The surface of the toxin HicA from Acidobacteriota covered by this 92-residue minibinder comprised an arginine-rich helix, the neighbouring strands and their loops, with hydrophobic side chains lying between them. All structures and binding effects described here came from computation alone, not from measurement.

Target sequence: MVPARELIRFLLRHGYRKVRQAGSHLILEHPTRKPLVIPVHAGDLPKGLFLKILKDADFTLEDFRRD

Starting binder sequence: SEEEEEEAIERALRRILSPREFAVVKRYPDAGREYVNMERIKGSSPRMRRFFRRFVRELARALEIEDPEEREVRIIELEAKLAEELKEEAAS

Modelled complex:
């Protein structure tokens, strides 16, 4: 489980921007990377979803842990 | 028309918000619209009105955060909390 806020902060620091938020679903875009949809609920993201979002964004788990 | 709907939403928000609170929420029109739409469906609720005003005050405080990434994360969290509360109210 990973806090959603930590993943979001990482993505914003790496060039992602909020395009809109449809309730608890956050839509992020990047100039050269894949757009993302992130569920923003109280609590943590399941590890599988967290890893999928990182992979979709072209980051490794090592990239996230190093930052 | 879309313009008439936007004006109706703004009139509704002005009835429950101070001018300062309205200026804050105007920067986040989706939140104001979602609240007004919930109120149209479920009717007026003092509890939800107080919750929405608290959300606006917390949003005003979040806008003072200097770190832009932390500021954005806090705003994202606040909008998610509002959306969850509105959904629960609509379902009750």
């Amino acid at each position: 489980m990973v806090p959603a806020r930590e993943l979001i902060r990482f993505l914003l620091r790496h060039g992602y921007r909020k395009v809109r938020q449809a309730g608890s679903h956050l839509i992020l875009e990047h100039p050269t990377r894949k757009p993302l949809v992130i569920p923003v609920h109280a609590g943590d993201l399941p590890k599988g979803l967290f890893l999928k979002i990182l992979k979709d964004a072209d980051f490794t788990l090592e990239d996230f842990r190093r930052d | 028309s879309e313009e008439e709907e936007e004006e109706a939403i703004e009139r509704a928000l002005r009835r429950i918000l101070s001018p300062r609170e309205f200026a804050v929420v105007k920067r986040y029109p989706d939140a104001g619209r979602e609240y007004v739409n919930m109120e149209r469906i479920k009717g007026s609720s003092p509890r939800m009105r107080r919750f929405f005003r608290r959300f606006v005050r917390e949003l005003a405080r979040a806008l003072e955060i200097e770190d832009p990434e932390e500021r954005e994360v806090r705003i994202i969290e606040l909008e998610a909390k509002l959306a969850e509360e509105l959904k629960e109210e609509a379902a009750s």

The starting binder lay against this surface mainly through its fifth helix. Each mutant was made from the best design at the time, called the parent, and compared with it.

## Mutant 1

I76K replaced a helix 5 isoleucine that packed against target Ile8, Lys18, Gln21, Leu26 and Val40 and made a backbone hydrogen bond to Gln21. Computed against the parent, the edit was strongly negative for binding. No reliable pose emerged, probably because a positive charge was ill suited to a largely hydrophobic site beside the target's own lysine.

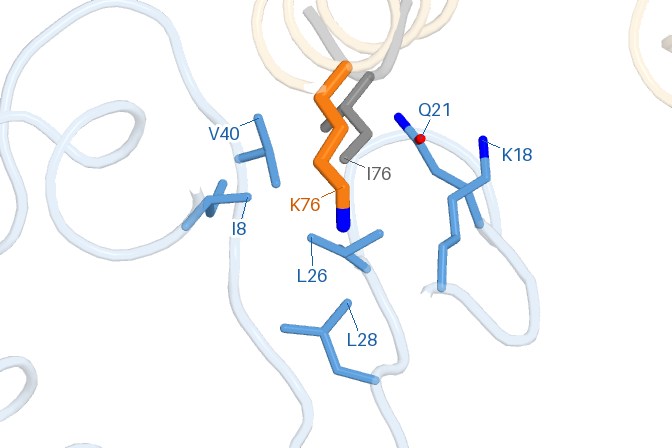
I76K laid onto the parent's pose near target Ile8, Lys18, Gln21, Leu26 and Val40, with the old side chain gray, the new one orange and target residues blue. The close-ups each come from a single predicted structure, whose polar contacts are dashed; a bond that most other predictions lack is treated as absent in the text.

## Mutant 2

E72W/V73Q/E79L altered helix 5. Binder Glu72 and Glu79 both formed salt bridges with target Lys18 and touched Leu12 and Gln21, respectively, while binder Val73 lay against target Arg5, Ile8 and Arg9. The change was predicted to decrease affinity sharply, and the complex could not be modelled confidently. Lost charge pairing and a polar group near target Ile8 may both have contributed.

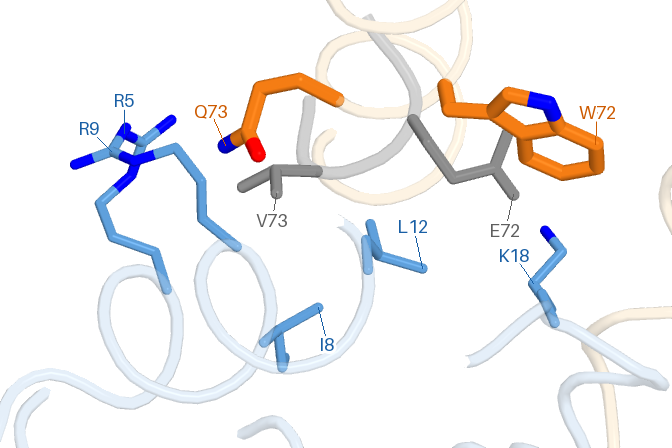
V73Q and E72W laid onto the parent's pose near target Arg5, Ile8, Arg9, Leu12 and Lys18.

## Mutant 3

E79T alone shortened the binder glutamate that paired with target Lys18 and touched Gln21. Predicted binding was stronger, and this mutant became the parent. Thr79 gave up the salt bridge but stayed against target Gln21. Elsewhere, binder Asp30 in helix 3 met target Arg20 and Gln21, and binder Glu84 hydrogen-bonded to target Ser24. A small, neutral side chain may have let the acidic Asp30 approach the strand.

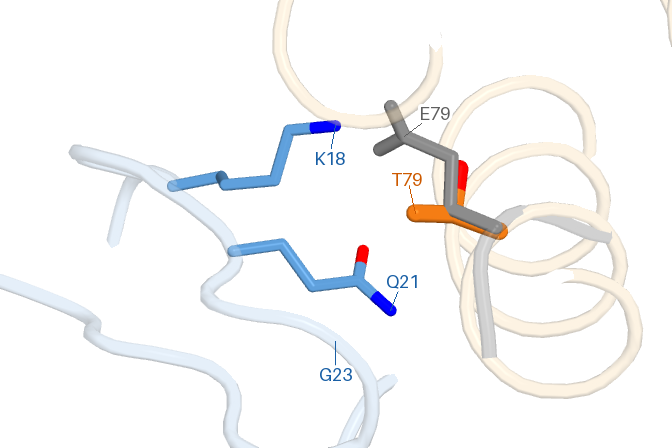
E79T with target Lys18, Gln21 and Gly23.

## Mutant 4

A83M enlarged a helix 5 alanine resting on the target's loop residue Gly23. Relative to the parent, the computed effect on binding was negative. Met83 still touched that glycine, but binder Ala80 lost target Ser24, suggesting that the longer side chain held the helix away from the loop.

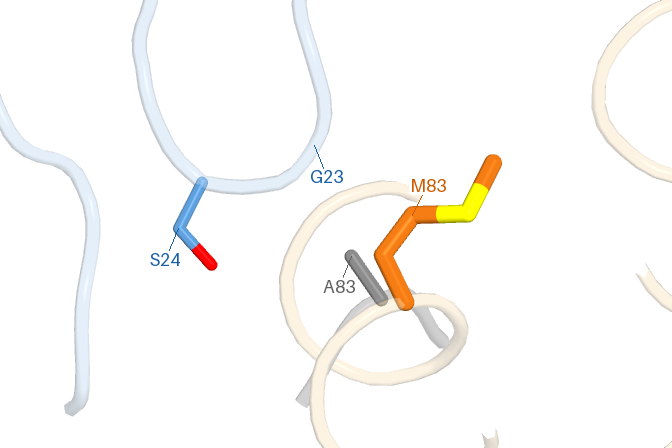
A83M with target Gly23 and Ser24.

## Mutant 5

E34Q/E72L/E77D changed binder Glu34, which grazed target Gly23 from helix 3; Glu72, which contacted target Leu12 and Lys18; and Glu77, which packed and paired with target Arg5. The edits were predicted to lower affinity greatly and left the pose uncertain. Leucine could form no salt bridge, and aspartate may have been too short for one, but their effects were not separable.

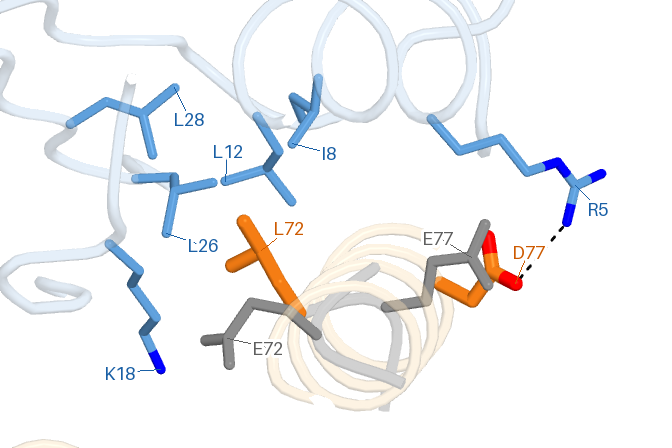
E72L and E77D with target Arg5, Ile8, Leu12 and Lys18.

## Mutant 6

A8E/T79E changed binder Ala8, away from the interface in helix 1, and reverted Thr79, which touched target Gln21. Modelled binding afterwards was weaker. Binder Glu8 made no lasting contact, and Glu79 regained target Lys18, while binder Asp30 lost target Arg20 and Gln21. This mirrored mutant 3, suggesting that the salt bridge was worth less than the helix 3 contacts.

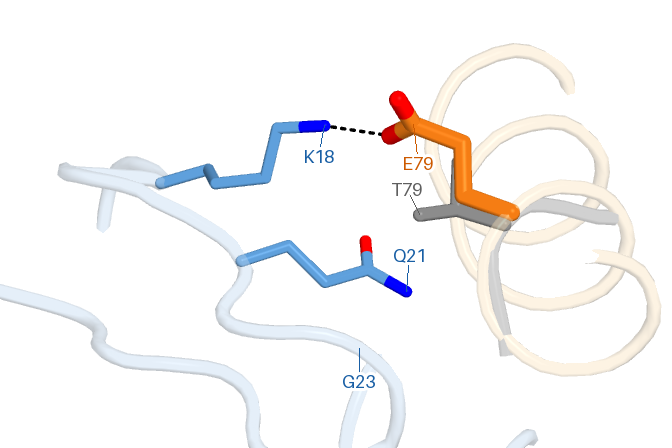
T79E with target Lys18, Gln21 and Gly23.

## Mutant 7

A80L replaced the helix 5 alanine lying against target Ser24. The computed comparison was heavily negative for binding. Leu80 reached target Gln21, Ser24 and Val40, binder Glu69 gained polar bonds to target Arg13, and binder Thr79 made a backbone hydrogen bond to target Gln21. However, binder Asp30 left the strand, so the added bulk probably disturbed how the binder sat.

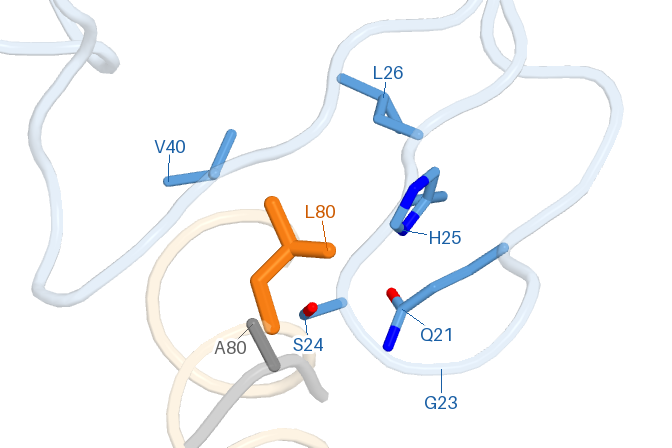
A80L with target Gln21, Gly23, Ser24, Leu26 and Val40.

## Mutant 8

E72Y exchanged only the binder glutamate that touched target Leu12 and paired with Lys18. Within the binder, this change cut predicted affinity severely, and no dependable pose was found. The position apparently needed the negative charge, the slimmer shape of glutamate, or both.

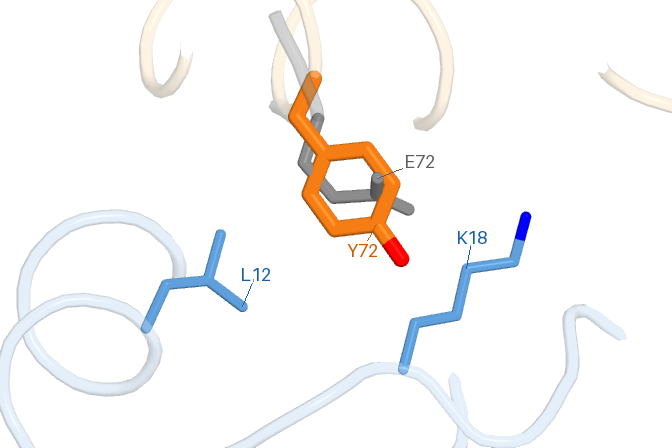
E72Y with target Leu12 and Lys18.

## Mutant 9

D67W/I76S/T79L changed binder Asp67, a loop residue without steady contact in this parent; Ile76, which filled the hydrophobic site; and Thr79, beside target Gln21. Binding was expected to be much weaker, and the binder could not be placed with confidence. Serine would leave the site around target Ile8, Leu26 and Val40 underfilled, although the other edits may also have mattered.

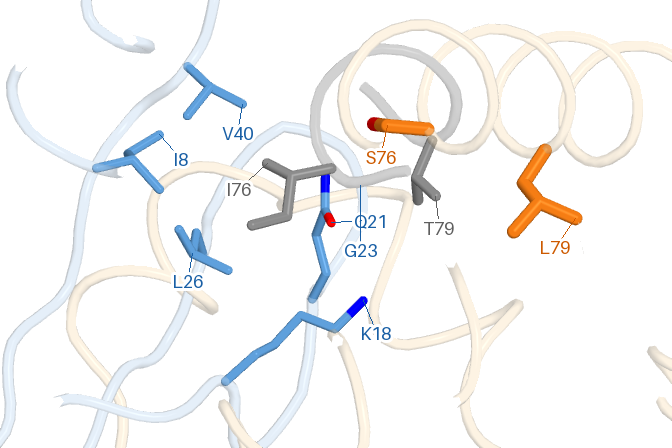
I76S and T79L laid onto the parent's pose near target Ile8, Lys18, Gln21, Leu26 and Val40.

## Mutant 10

G32Y/E34L/K81E involved binder Gly32 and Glu34 in helix 3 and Lys81 in helix 5. Only Glu34 had reached the target, brushing Gly23. Against the parent, the set was computed to be unfavourable for binding. None of the new residues held a contact, and binder Asp30 lost target Arg20 and Gln21. Helix 3 may have been displaced, though no single edit could be blamed.

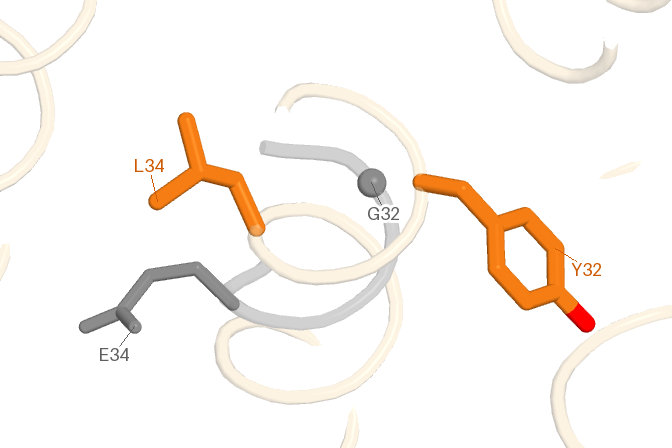
E34L and G32Y, with the parent laid onto the mutant's pose and no target residue close enough to be drawn.

## Mutant 11

E70A/V73I altered binder Glu70, which bridged target Arg5 and Arg9, and Val73, which packed against those arginines and Ile8. The change was predicted to reduce affinity substantially. Ala70 lost the salt bridges, Ile73 missed target Ile8, and binder Asp30 came off the strand. New contacts from binder Glu69 to target Arg9 and Arg13, and from binder Glu84 to target Ser24, apparently could not compensate.

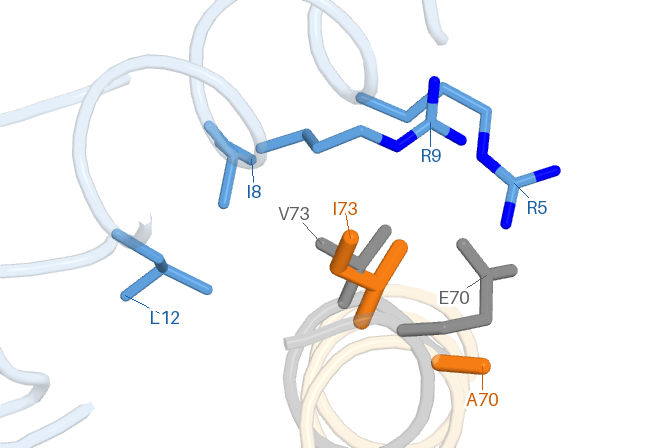
V73I and E70A with target Arg5, Ile8, Arg9 and Leu12.

## Mutant 12

V24L/N37K/R47A changed residues in binder helices 2, 3 and 4, none in steady contact with the target. Computed binding was stronger, and all three edits passed into the new parent. The new side chains also stayed clear of the target. Binder Asp30 gained a salt bridge to target Lys18 and binder Glu34 settled on target Gly23, while binder Ile76 lost target Ile8. The contacts did not explain how the edits acted.

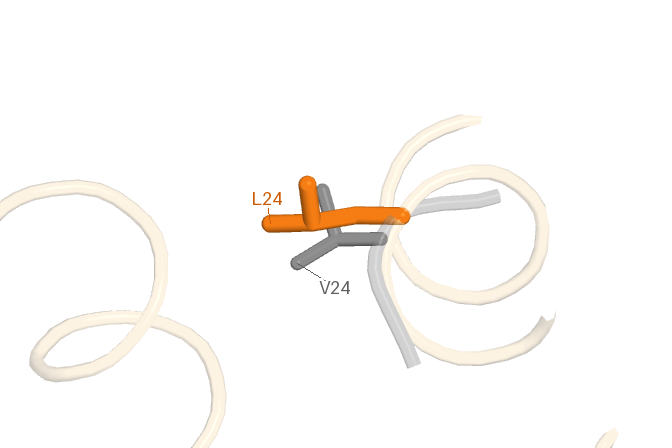
V24L, with no target residue close enough to be drawn.

## Mutant 13

D30Q replaced the binder aspartate that now paired with target Lys18, packed against Arg20 and Gln21, and hydrogen-bonded to the Gln21 backbone. The computed outcome was markedly negative for binding. Gln30 only skimmed target Gln21, and binder Glu34 lost its packing and hydrogen bond to target Gly23. A short, charged side chain thus seemed to anchor helix 3.

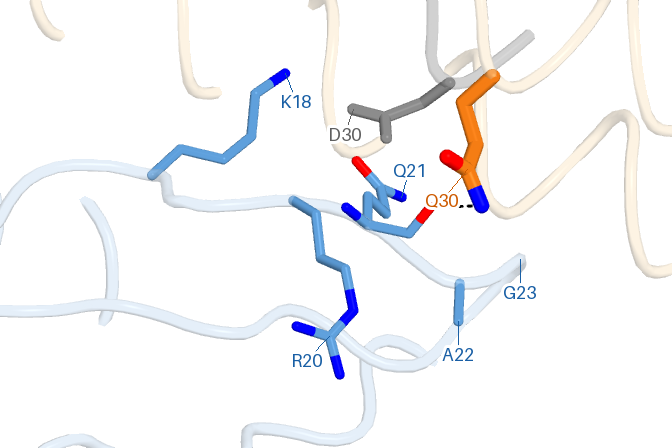
D30Q with target Lys18, Arg20, Gln21, Ala22 and Gly23.

## Mutant 14

R33I/E72I changed binder Arg33, in faint contact with target Arg20, and Glu72, the partner of target Leu12 and Lys18. The pair was predicted to decrease affinity considerably. The pose shifted, with Ile33 out of contact and Ile72 against target Arg20 and Ile27. Binder Asp67, Glu69 and Glu77 lost target Arg13, Leu12 and Arg5, respectively. Glu72 may have helped keep helix 5 in register.

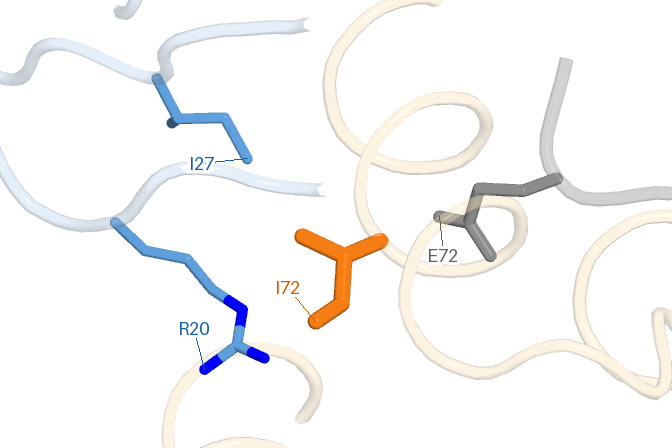
E72I with target Arg20 and Ile27, the parent laid onto the mutant's pose.

## Mutant 15

E34D/A83G shortened two binder residues resting on target Gly23, of which Glu34 also hydrogen-bonded to its backbone. Predicted binding was tighter, and both edits were carried forward. Asp34 kept the hydrogen bond and packed against target Ala22, Gly83 had only a light contact with target Gly23, and binder Ile76 regained target Ile8. Smaller residues may have allowed a closer fit, though neither edit was tested alone.

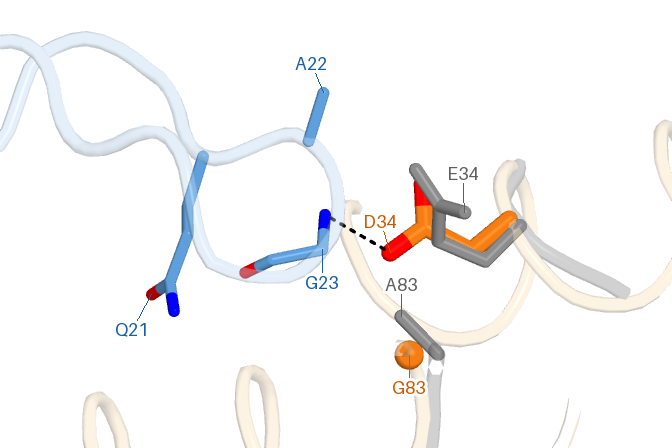
E34D and A83G with target Gln21, Ala22 and Gly23.

## Mutant 16

E77Y/A80T replaced binder Glu77, paired with target Arg5, and Ala80, set against target Ser24 and Val40. Computed against the parent, the pair was highly detrimental to binding and gave no trustworthy pose. Tyrosine removed a countercharge and threonine added a branch in a probably tight space; either could have been responsible.

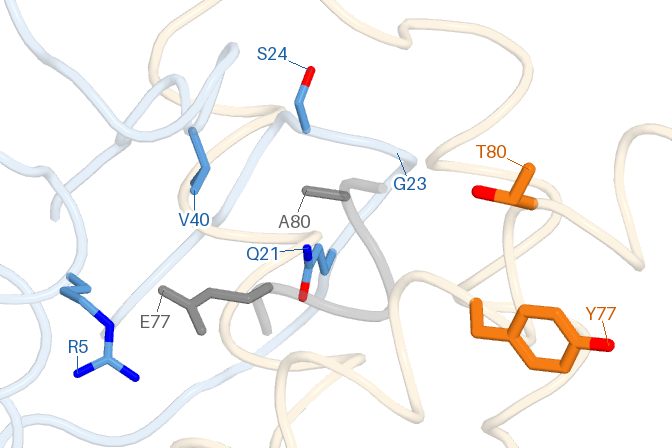
A80T and E77Y laid onto the parent's pose near target Arg5, Gln21, Ser24 and Val40.

## Mutant 17

E69A/I76F/E77Q changed binder Glu69, which lay on target Leu12 and Arg13, together with the central Ile76 and Glu77, the partner of target Arg5. Predicted affinity fell steeply, and the binder's placement was unresolved. Phenylalanine may have been too bulky for the hydrophobic site, but the simultaneous loss of acids facing the target's basic helix was an equally plausible cause.

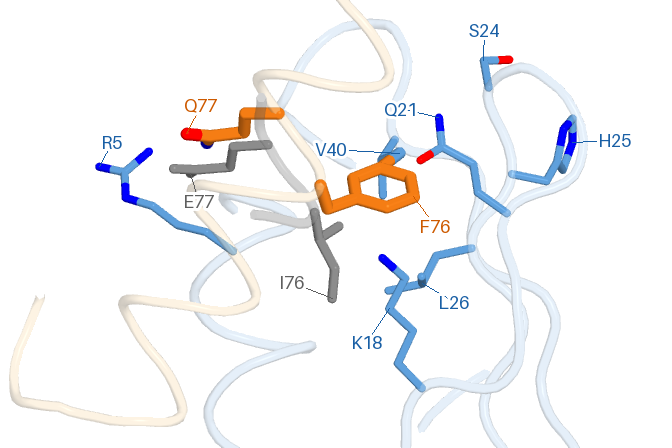
I76F and E77Q with target Arg5, Lys18, Gln21, Leu26 and Val40.

## Mutant 18

D34Y/A80Q enlarged binder Asp34, which engaged target Ala22 and Gly23, and Ala80, which touched target Ser24 and Val40. Modelled binding was far weaker. Tyr34 held no contact, and Gln80 lay against target Val40 and His41. Binder Ile76 lost target Ile8, and binder Glu84 lost its hydrogen bond to target Ser24, consistent with crowding around the loop.

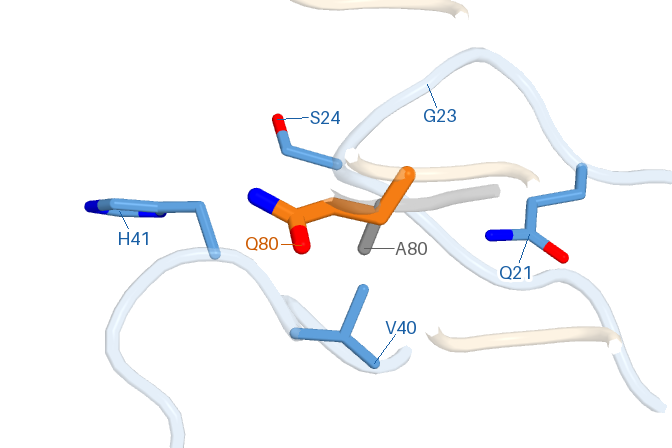
A80Q with target Gln21, Gly23, Ser24, Val40 and His41.

## What the target wanted from a binder

The best design was mutant 15, carrying V24L/E34D/N37K/R47A/E79T/A83G. It had a confidently modelled interface and was predicted to bind far better than the starting design.

Final binder sequence: SEEEEEEAIERALRRILSPREFALVKRYPDAGRDYVKMERIKGSSPAMRRFFRRFVRELARALEIEDPEEREVRIIELTAKLGEELKEEAAS

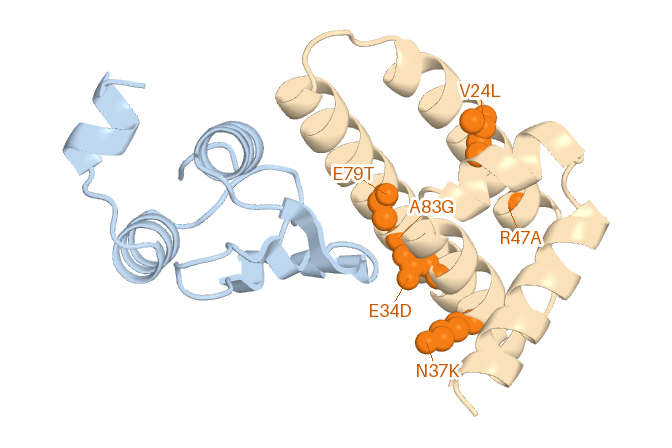
The final complex, with the target pale blue, the binder pale orange and the side chains that differ from the start as orange spheres.

The predictions favoured an aliphatic centre: binder Ile76 among target Ile8, Leu26 and Val40, with Val73 beside the target's helix. Around it they favoured acids facing basic residues, with binder Glu70 and Glu77 at target Arg5, Glu70 also at Arg9, Asp67 and Glu69 near Arg13, and Glu72 at Lys18. Of these positions, only 72 and 76 were edited in isolation.

At the target's strand and loop from Lys18 to Ser24, the predictions favoured short side chains. Binder Asp30 and Asp34 hydrogen-bonded to the target backbone, a neutral Thr79 appeared to make way for Asp30, and Ala80 and Gly83 left room for the loop, where binder Glu84 reached target Ser24. The changes to avoid were a positive charge at binder position 76, replacement of the acids at 30 and 72, and bulk at 80 or 83. Added contacts were no guarantee of better predicted binding when helix 3 lost its hold on the strand.